# Tuning a minibinder against an enoyl-CoA hydratase/isomerase

The target is an enoyl-CoA hydratase/isomerase from the Terrabacteria group.

Target sequence: MTTQAPAYFTAFENLAMSRTDSGVLTVRFHTDGGPATFTGRTHTDFPRALFEIGEDRDNRVLVLTGTGDRFMTEIDGASLGAITKPAEWDRTLAEGRRVLQRLVDLEMPVIAAVNGPVSVHSEYALLADIVLAADTTVFSDFPHLTFGIVPGDGIQIAWEEALGVNRARHLALTQGSFTAEQAERWGAVAEVLPLEEVLPRALRLAEDLAARPLLLTRYLAVTLRQRISRRMAEALQTGMALEGLTAADLAHQG

Starting binder sequence: MTFNKLINELFFEAVNPDVRRFLQSRRAEIMEFQGRLGEGEATEEEEKEFVDKLIEEYKKYLSR

Structure prediction before any mutation:
Amino acid sequence: MTTQAPAYFTAFENLAMSRTDSGVLTVRFHTDGGPATFTGRTHTDFPRALFEIGEDRDNRVLVLTGTGDRFMTEIDGASLGAITKPAEWDRTLAEGRRVLQRLVDLEMPVIAAVNGPVSVHSEYALLADIVLAADTTVFSDFPHLTFGIVPGDGIQIAWEEALGVNRARHLALTQGSFTAEQAERWGAVAEVLPLEEVLPRALRLAEDLAARPLLLTRYLAVTLRQRISRRMAEALQTGMALEGLTAADLAHQG
Amino acid sequence: MTFNKLINELFFEAVNPDVRRFLQSRRAEIMEFQGRLGEGEATEEEEKEFVDKLIEEYKKYLSR
């Protein structure tokens, strides 16, 4: 019998993985060990990782975090392919739908340890069951509307669920951002902490959850997410399709 | 400087409405080049030319 980590722990170049003996799995977004740049590879790999994580019964709690002092603030847009072409968008849509449905259907608690600003894929953090944020955190999404593209990749659903319908629409339509303090006041973030305390706090909460009976924690995750799981299934594909249509429209503007 | 580095630096500065308006005014051109670059249809020379042009237009826009 081997005591080595599962093969998938090292299969994804932008996802660093480690697990405690109690089954707390930390997945850290990174690029070469530093702050992450989101790429087409990350877009393809994260839903694959979530499948492997969900199939591995040794995983009790998932902690998502970034590297350094920011969660995700850079994107390599070219690596996503020619997203203004419908055939290319078909792949992006399939991957984007998979990642969020798998995240909200994952049969374990998910804690986001938001280690600073999030201007790319903030839904990866805001859809977690418990969201902790560094006091330097700002959530934003400038690229979609700036380039005339509907933000339909799941951020629109995550912001609505986390902030409420009126606030989410206002911020999206005005290209606004919101701070960790605002997010805590509005109920989207459970705790705001100094940066160096965020991950340790997430790990303590995760260890407490991992000490509970197995089926309790698995079914608590499922029970508490019935609404967001249904909302994702109902709305995500339409959002992705409308995003793709507005991306395709860019090719016809003069 | 690469295309992706330039775009991410402009995103960082996009809290400034003038930077947002500049990006908006060039959005079709930027997204077209991004697509070509992502499909391997742009050479290193073409990338440099695009980046240099965009930087010059950006500086001109801010100084108007």
């Amino acid at each position: 019998m081997t005591t080595q980590a599962p093969a998938y722990f090292t299969a994804f170049e932008n996802l660093a993985m480690s697990r405690t003996d109690s089954g707390v799995l930390t997945v850290r977004f990174h690029t070469d060990g530093g702050p992450a740049t989101f790429t087409g590879r990350t877009h393809t790999d994260f839903p694959r990782a979530l499948f492997e994580i969900g199939e591995d019964r040794d995983n009790r709690v998932l902690v998502l975090t970034g590297t350094g002092d920011r969660f995700m603030t850079e994107i390599d847009g070219a690596s996503l392919g020619a997203i203004t072409k419908p055939a290319e968008w078909d792949r992006t849509l399939a991957e984007g739908r998979r990642v969020l449905q798998r995240l909200v259907d994952l049969e374990m608690p998910v804690i986001a340890a938001v280690n600073g600003p999030v201007s790319v894929h903030s839904e990866y953090a805001l859809l977690a069951d418990i969201v902790l944020a560094a006091d330097t955190t700002v959530f934003s999404d400038f690229p979609h509307l700036t380039f005339g593209i509907v933000p339909g990749d799941g951020i629109q659903i995550a912001w609505e669920e986390a902030l409420g319908v009126n606030r989410a629409r206002h911020l999206a339509l005005t290209q606004g951002s919101f701070t960790a303090e605002q997010a805590e006041r509005w109920g989207a973030v459970a705790e705001v902490l100094p940066l160096e305390e965020v991950l340790p706090r997430a790990l303590r909460l995760a260890e407490d959850l991992a000490a509970r009976p197995l089926l309790l924690t698995r079914y608590l995750a499922v029970t508490l997410r019935q609404r967001i799981s249904r909302r994702m299934a109902e709305a995500l594909q339409t959002g992705m399709a409308l995003e793709g249509l507005t991306a395709a429209d860019l090719a016809h503007q003069g | 400087m690469t295309f992706n580095k330039l775009i991410n630096e402009l995103f960082f500065e996009a809290v400034n409405p003038d930077v947002r308006r500049f990006l908006q005014s060039r959005r079709a051109e930027i997204m077209e080049f991004q697509g070509r670059l992502g499909e391997g249809e742009a050479t290193e020379e073409e990338e440099k030319e695009f980046v240099d042009k965009l930087i010059e237009e950006y500086k001109k826009y801010l100084s108007r």

All structures and binding effects described here are predicted by computation, not measured in a laboratory.

## 1. What does tryptophan do at position 14?

A14W is predicted to weaken binding, so the starting design remains the parent sequence, the best so far and the basis for the next mutant. In the binder's first helix, Ala14 only grazes the target's Phe142, whereas tryptophan reaches target Gln175. Phe142 also loses its contact with binder Val15 and meets binder Phe11 instead. The bulky ring may be disturbing a better arrangement around it.

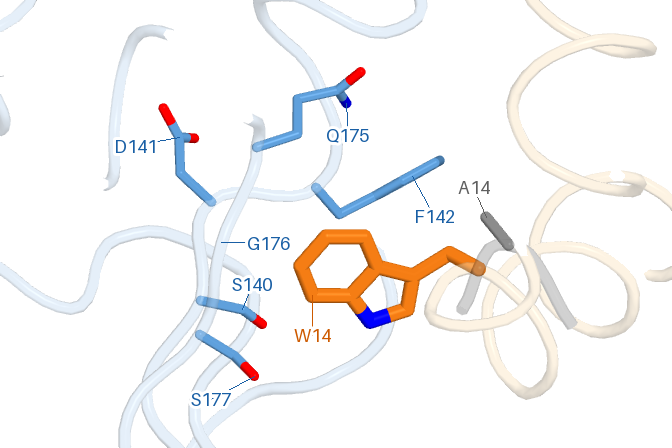
A14W near target Phe142 and Gln175, with the old side chain in gray, the new one in orange and target residues in blue. Only one of the repeated predictions is pictured each time, with dashes for its possible hydrogen bonds; the discussion ignores those that don't recur across predictions.

## 2. Can arginine stand in for Met31?

With M31R, predicted affinity falls. Met31, in the binder's second helix, nestles against the target's Ile83, Phe147 and Leu250, while the model cannot place arginine with confidence. A charged group is probably a poor match for this greasy patch, and methionine stays.

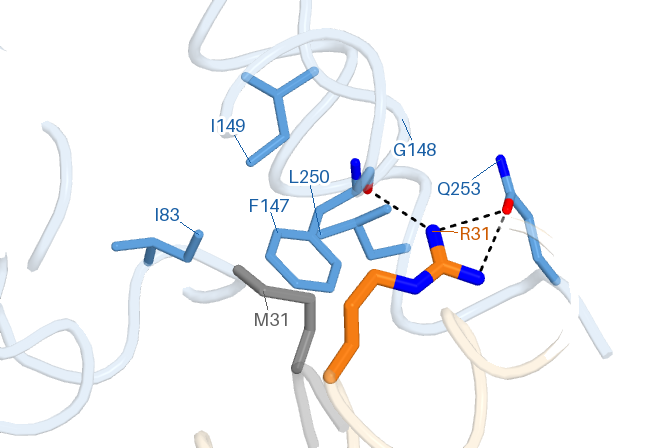
M31R beside target Ile83, Phe147 and Leu250.

## 3. What happens when Phe11 becomes leucine?

The modelled interface improves with F11L, and this mutant becomes the parent sequence. Phe11, in the first helix, lies against target Ile75, Pro143 and Phe147. Leucine gives up Ile75 but keeps the others, and binder Ile7 now reaches Phe147. A smaller hydrophobic side chain may let the helix settle more comfortably against that ring.

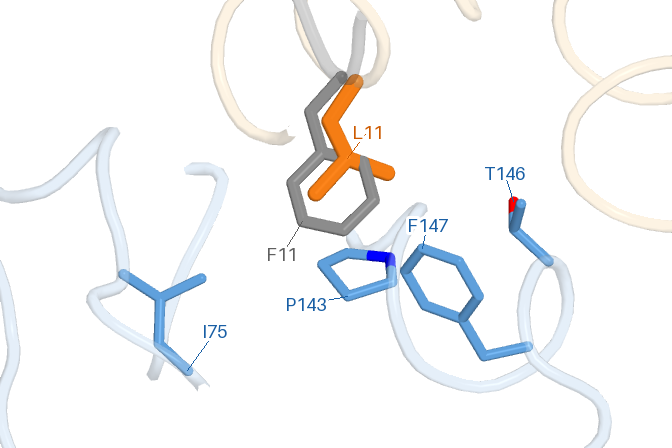
F11L among target Ile75, Pro143 and Phe147.

## 4. How does threonine compare with Asn4?

N4T leaves predicted affinity about the same and is not kept. Near the start of the first helix, threonine touches and hydrogen-bonds to target Asp76, much as asparagine can. Elsewhere, binder Gln34 loses a hydrogen bond to the backbone of target Gly77. Either small polar residue seems adequate beside the aspartate.

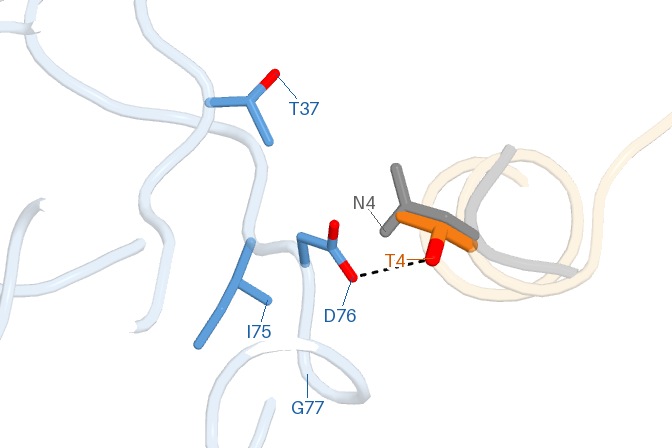
N4T next to target Asp76.

## 5. Could methionine do the job of Arg27?

R27M is predicted to be harmful, so the parent sequence keeps its arginine. From the second helix, Arg27 rests against target Phe147 and Leu250 and hydrogen-bonds to Gln253. Methionine touches Thr146 and Phe147 but loses both Leu250 and the hydrogen bond. The site appears to suit arginine's pairing of a long nonpolar stem with a polar tip.

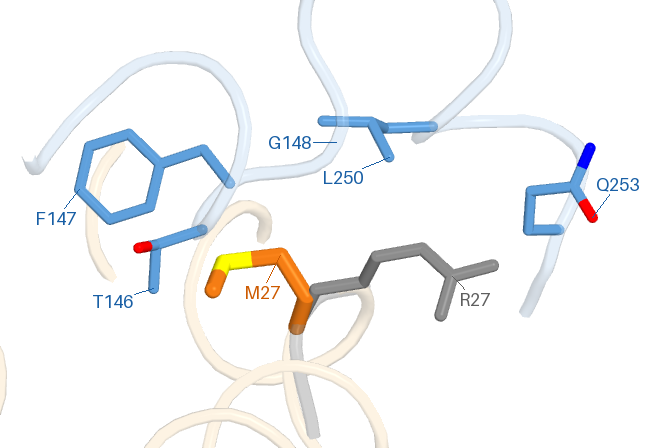
R27M with target Thr146, Phe147, Leu250 and Gln253.

## 6. What if leucine replaces Gln34?

The modelled interface deteriorates with Q34L, which is set aside. Both side chains sit in the second helix against target Gly77 and Ala78, but only glutamine can hydrogen-bond to the Gly77 backbone. That may explain the result, although the bond comes and goes among other mutants.

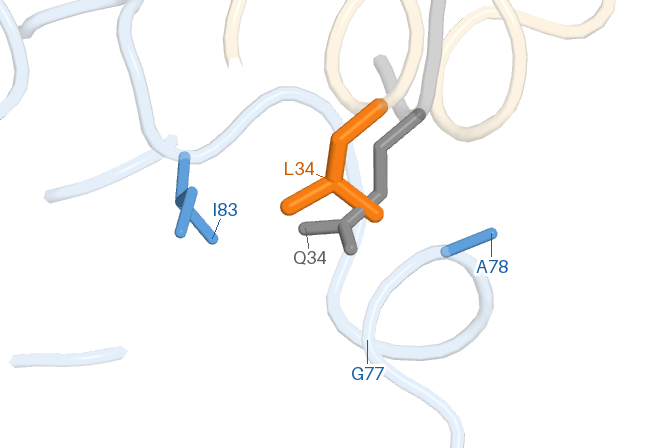
Q34L beside target Gly77 and Ala78.

## 7. How does tryptophan fare at position 31?

Predicted affinity decreases with M31W, and Met31 remains. Tryptophan keeps methionine's contacts with target Ile83, Phe147 and Leu250, adds Thr84 and Ile149, and hydrogen-bonds to the Phe147 backbone. However, binder Arg27 loses touch with Leu250. The rigid ring may crowd its neighbor, a reminder that extra contacts need not mean a better fit.

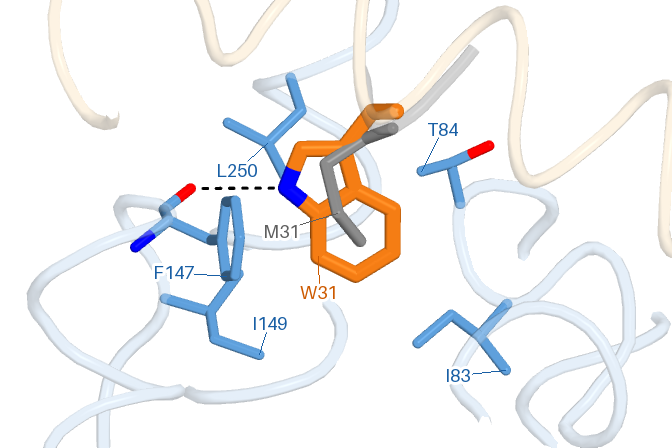
M31W among target Ile83, Thr84, Phe147, Ile149 and Leu250.

## 8. What does valine change at position 28?

A28V is predicted to strengthen binding and joins the parent sequence. Ala28, in the second helix, only brushes target Leu250, while valine sits against Gln253. Binder Leu23 also picks up target Phe147, although the Gln34 bond to Gly77 drops out. A little more nonpolar bulk plausibly fills a gap at this edge.

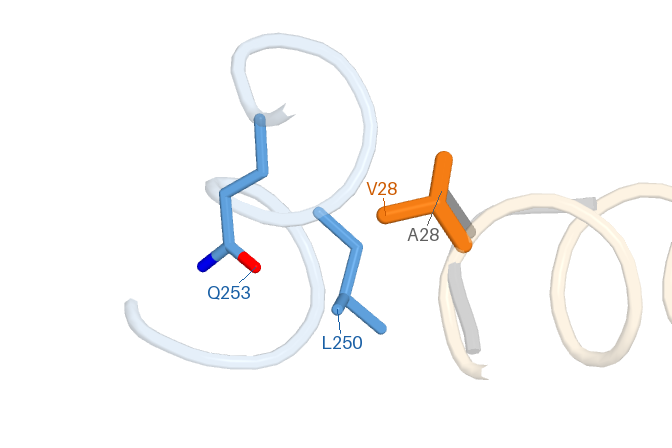
A28V near target Leu250 and Gln253.

## 9. What do N4T+L11M+L54I do together?

Predicted affinity rises with N4T+L11M+L54I, and all three replacements carry forward. Binder Thr4 preserves the hydrogen bond to target Asp76. Met11 touches Phe147, where Leu11 also reached Phe142 and Pro143. Position 54, in the third helix, has no lasting target contact with either side chain.

These contacts do not explain the gain. N4T made little difference alone in an earlier parent sequence, and the other two are not tested separately, so the credit belongs to the combination.

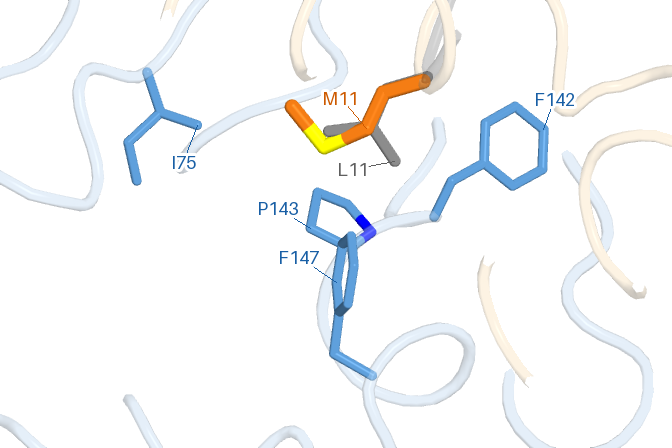
L11M with target Ile75, Phe142, Pro143 and Phe147.

## 10. How does phenylalanine sit at position 23?

L23F makes the modelled interface deteriorate sharply and is dropped. Leu23, in the second helix, leans on target Thr146. Phenylalanine reaches Phe147 as well, and binder Arg20 gains a hydrogen bond to the backbone of target Thr174, but binder Met11 loses Phe147. The larger ring may be competing with Met11 for the same surface.

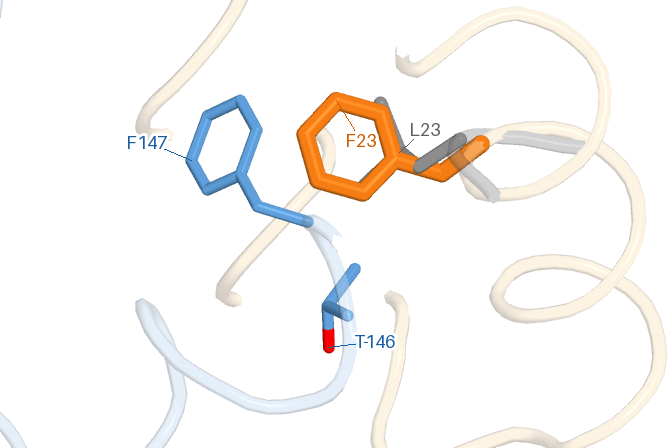
L23F beside target Thr146 and Phe147.

## 11. What does glutamate bring to position 14?

A14E is predicted to be harmless but no real help, so alanine stays. Ala14 has no consistent target contact in this parent sequence, whereas glutamate touches and hydrogen-bonds to target Thr146. Binder Arg20 also bonds to the backbone of target Gln175. Polar groups give up water to form such bonds, which may cancel the benefit.

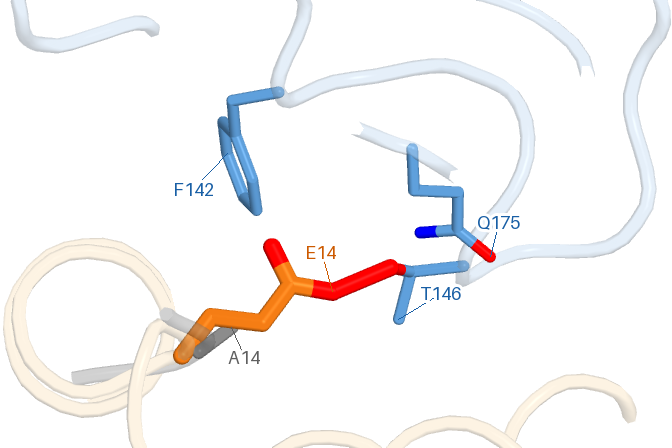
A14E near target Phe142, Thr146 and Gln175.

## 12. Is leucine interchangeable with Met31?

M31L lowers predicted affinity and is not adopted. Leucine keeps target Phe147 and Leu250 but no longer reaches Ile83. Taken with arginine and tryptophan, this suggests that the site favors methionine's particular mix of length, flexibility and nonpolar character.

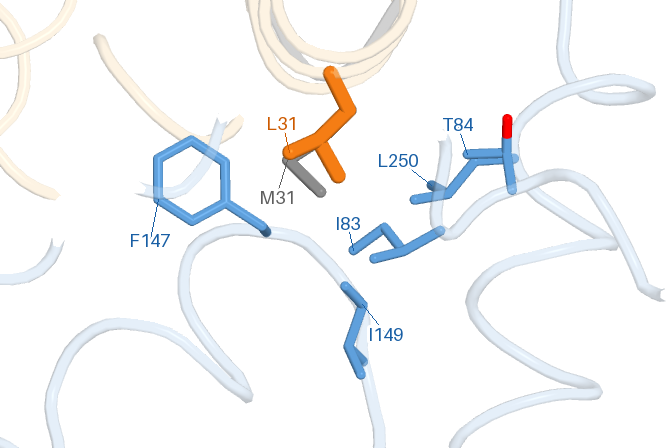
M31L with target Ile83, Phe147 and Leu250.

## 13. What if Leu37 becomes methionine?

The modelled interface is essentially unchanged by L37M, and the parent sequence stands. Late in the second helix, both side chains touch target Ala78. This small contact seems less particular about shape than the patch around binder Met31.

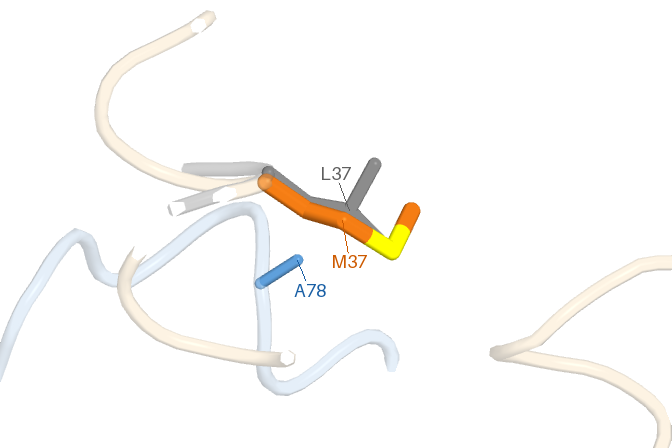
L37M next to target Ala78.

## 14. What does lysine do in place of Tyr58?

Y58K is predicted to be about neutral and is left out. Position 58 lies in the third helix, and neither residue holds a contact with the target, which probably explains the tolerance. Binder Arg20 and Ile30 lose contact with target Gln175 and Phe147, respectively, at no evident cost.

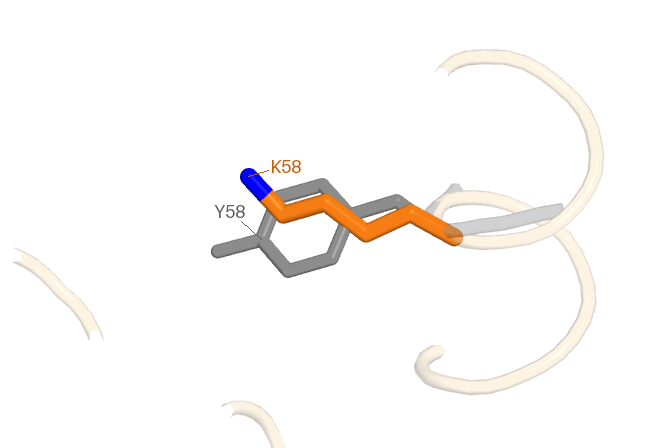
Y58K, with no target residue close enough to be drawn.

## 15. How does tyrosine behave at position 4?

T4Y is predicted to weaken binding, so threonine is retained. Tyrosine touches target Thr37 and Asp76 but lacks threonine's hydrogen bond to Asp76. A new salt bridge from binder Lys5 to target Glu74 does not make up the difference. Asparagine and threonine both hold a donor close to the helix, while tyrosine's hydroxyl probably sits too far out.

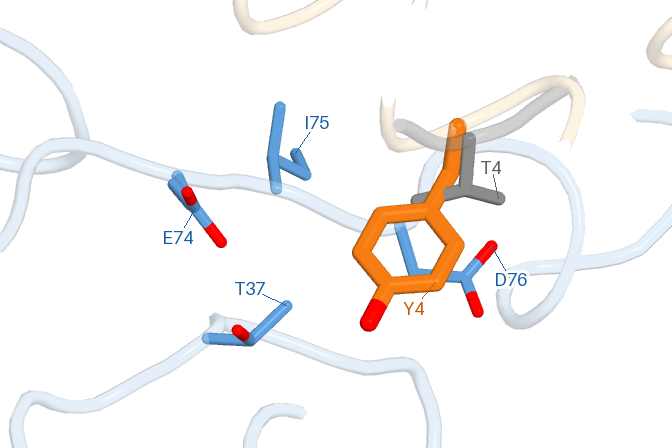
T4Y near target Thr37, Glu74 and Asp76.

## 16. What is the effect of R20Q+V28P+Q34L?

Predicted affinity falls steeply with R20Q+V28P+Q34L, and none of these second-helix replacements is kept. Gln20 still touches target Gln175, and Leu34 still touches Gly77 and Ala78, but Pro28 loses valine's contact with Gln253. Binder Arg27 also loses Leu250 and its hydrogen bond to Gln253, while Met31 loses Ile83.

Proline in mid-helix could distort this whole stretch. Still, Q34L was already unfavorable alone, and the blame cannot be assigned to one replacement.

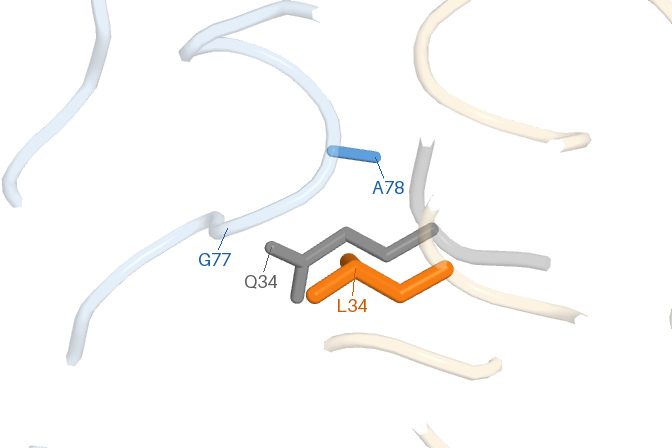
Q34L, one of this mutant's replacements, beside target Gly77 and Ala78.

## 17. How does glutamate compare with Val28?

V28E is predicted to be very harmful, leaving valine in place. Where valine rests against target Gln253, glutamate only skims Leu250, Gln253 and Gly254. It probably trades a snug nonpolar contact for a charge with no partner.

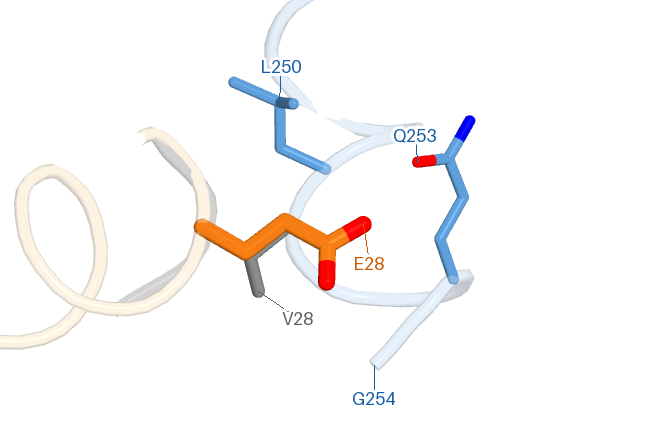
V28E near target Leu250, Gln253 and Gly254.

## 18. What does proline do at position 15?

With V15P, predicted affinity increases, and the replacement is kept. Position 15 lies in the loop between the first two helices, and proline touches target Phe142 just as valine does. The gains appear nearby: binder Met11 reaches Thr146, Ala14 meets Phe142, and Arg20 hydrogen-bonds to Gln175. Proline may stiffen the loop in a shape that presents these neighbors well.

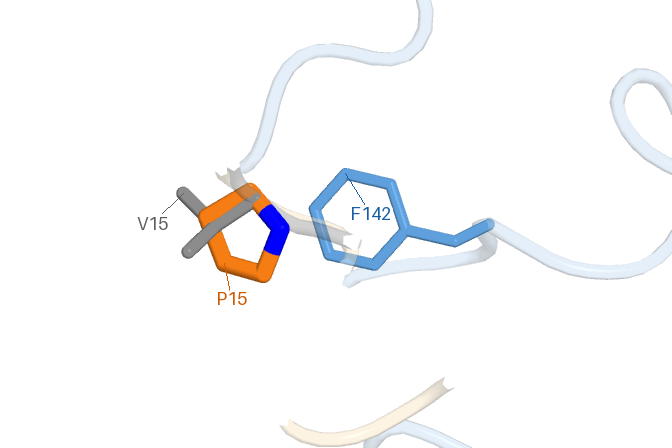
V15P against target Phe142.

## What does this target want from a binder?

The best design overall carries N4T+F11M+V15P+A28V+L54I. Its interface is modelled with confidence and is predicted to be far better than the starting one.

Final binder sequence: MTFTKLINELMFEAPNPDVRRFLQSRRVEIMEFQGRLGEGEATEEEEKEFVDKIIEEYKKYLSR

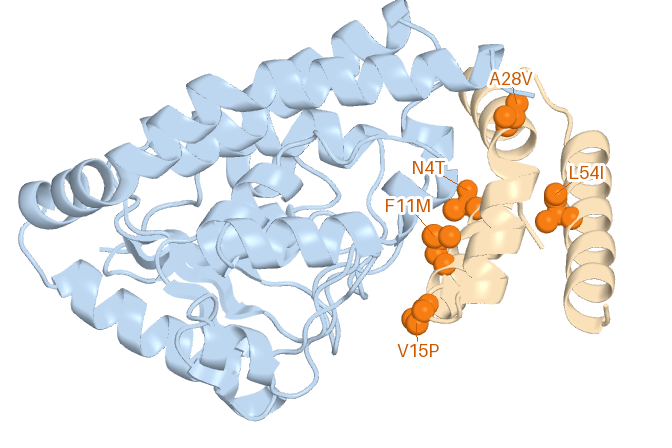
The final complex, with the target in pale blue, the binder in pale orange and side chains that differ from the start as orange spheres.

The predictions favor well-fitted nonpolar side chains around the target's Phe142, Thr146, Phe147 and Leu250. On the binder, that means methionine or leucine at 11, proline in the loop at 15, leucine at 23 and methionine at 31, with the untested Ile30 also touching Phe147. At position 28, compact valine is preferred against target Gln253.

Around this core, they favor threonine or asparagine at 4 for target Asp76, arginine at 27 for Leu250 and Gln253, and glutamine at 34 beside Gly77. The model also links binder Asn8 to the Ile75 backbone, Arg20 to Gln175 and Glu39 to Lys85, though none is tested alone. Binder positions 37 and 58 tolerate the replacements tried, and 14 accepts alanine or glutamate.

The predictions argue against large aromatic rings at binder positions 4, 11, 14, 23 and 31, glutamate at 28, arginine or leucine at 31, and removing the polar tips at 27 and 34. Proline within the second helix is also suspect. Across the interface, they favor a close fit that leaves neighboring contacts intact over simply touching more of the target.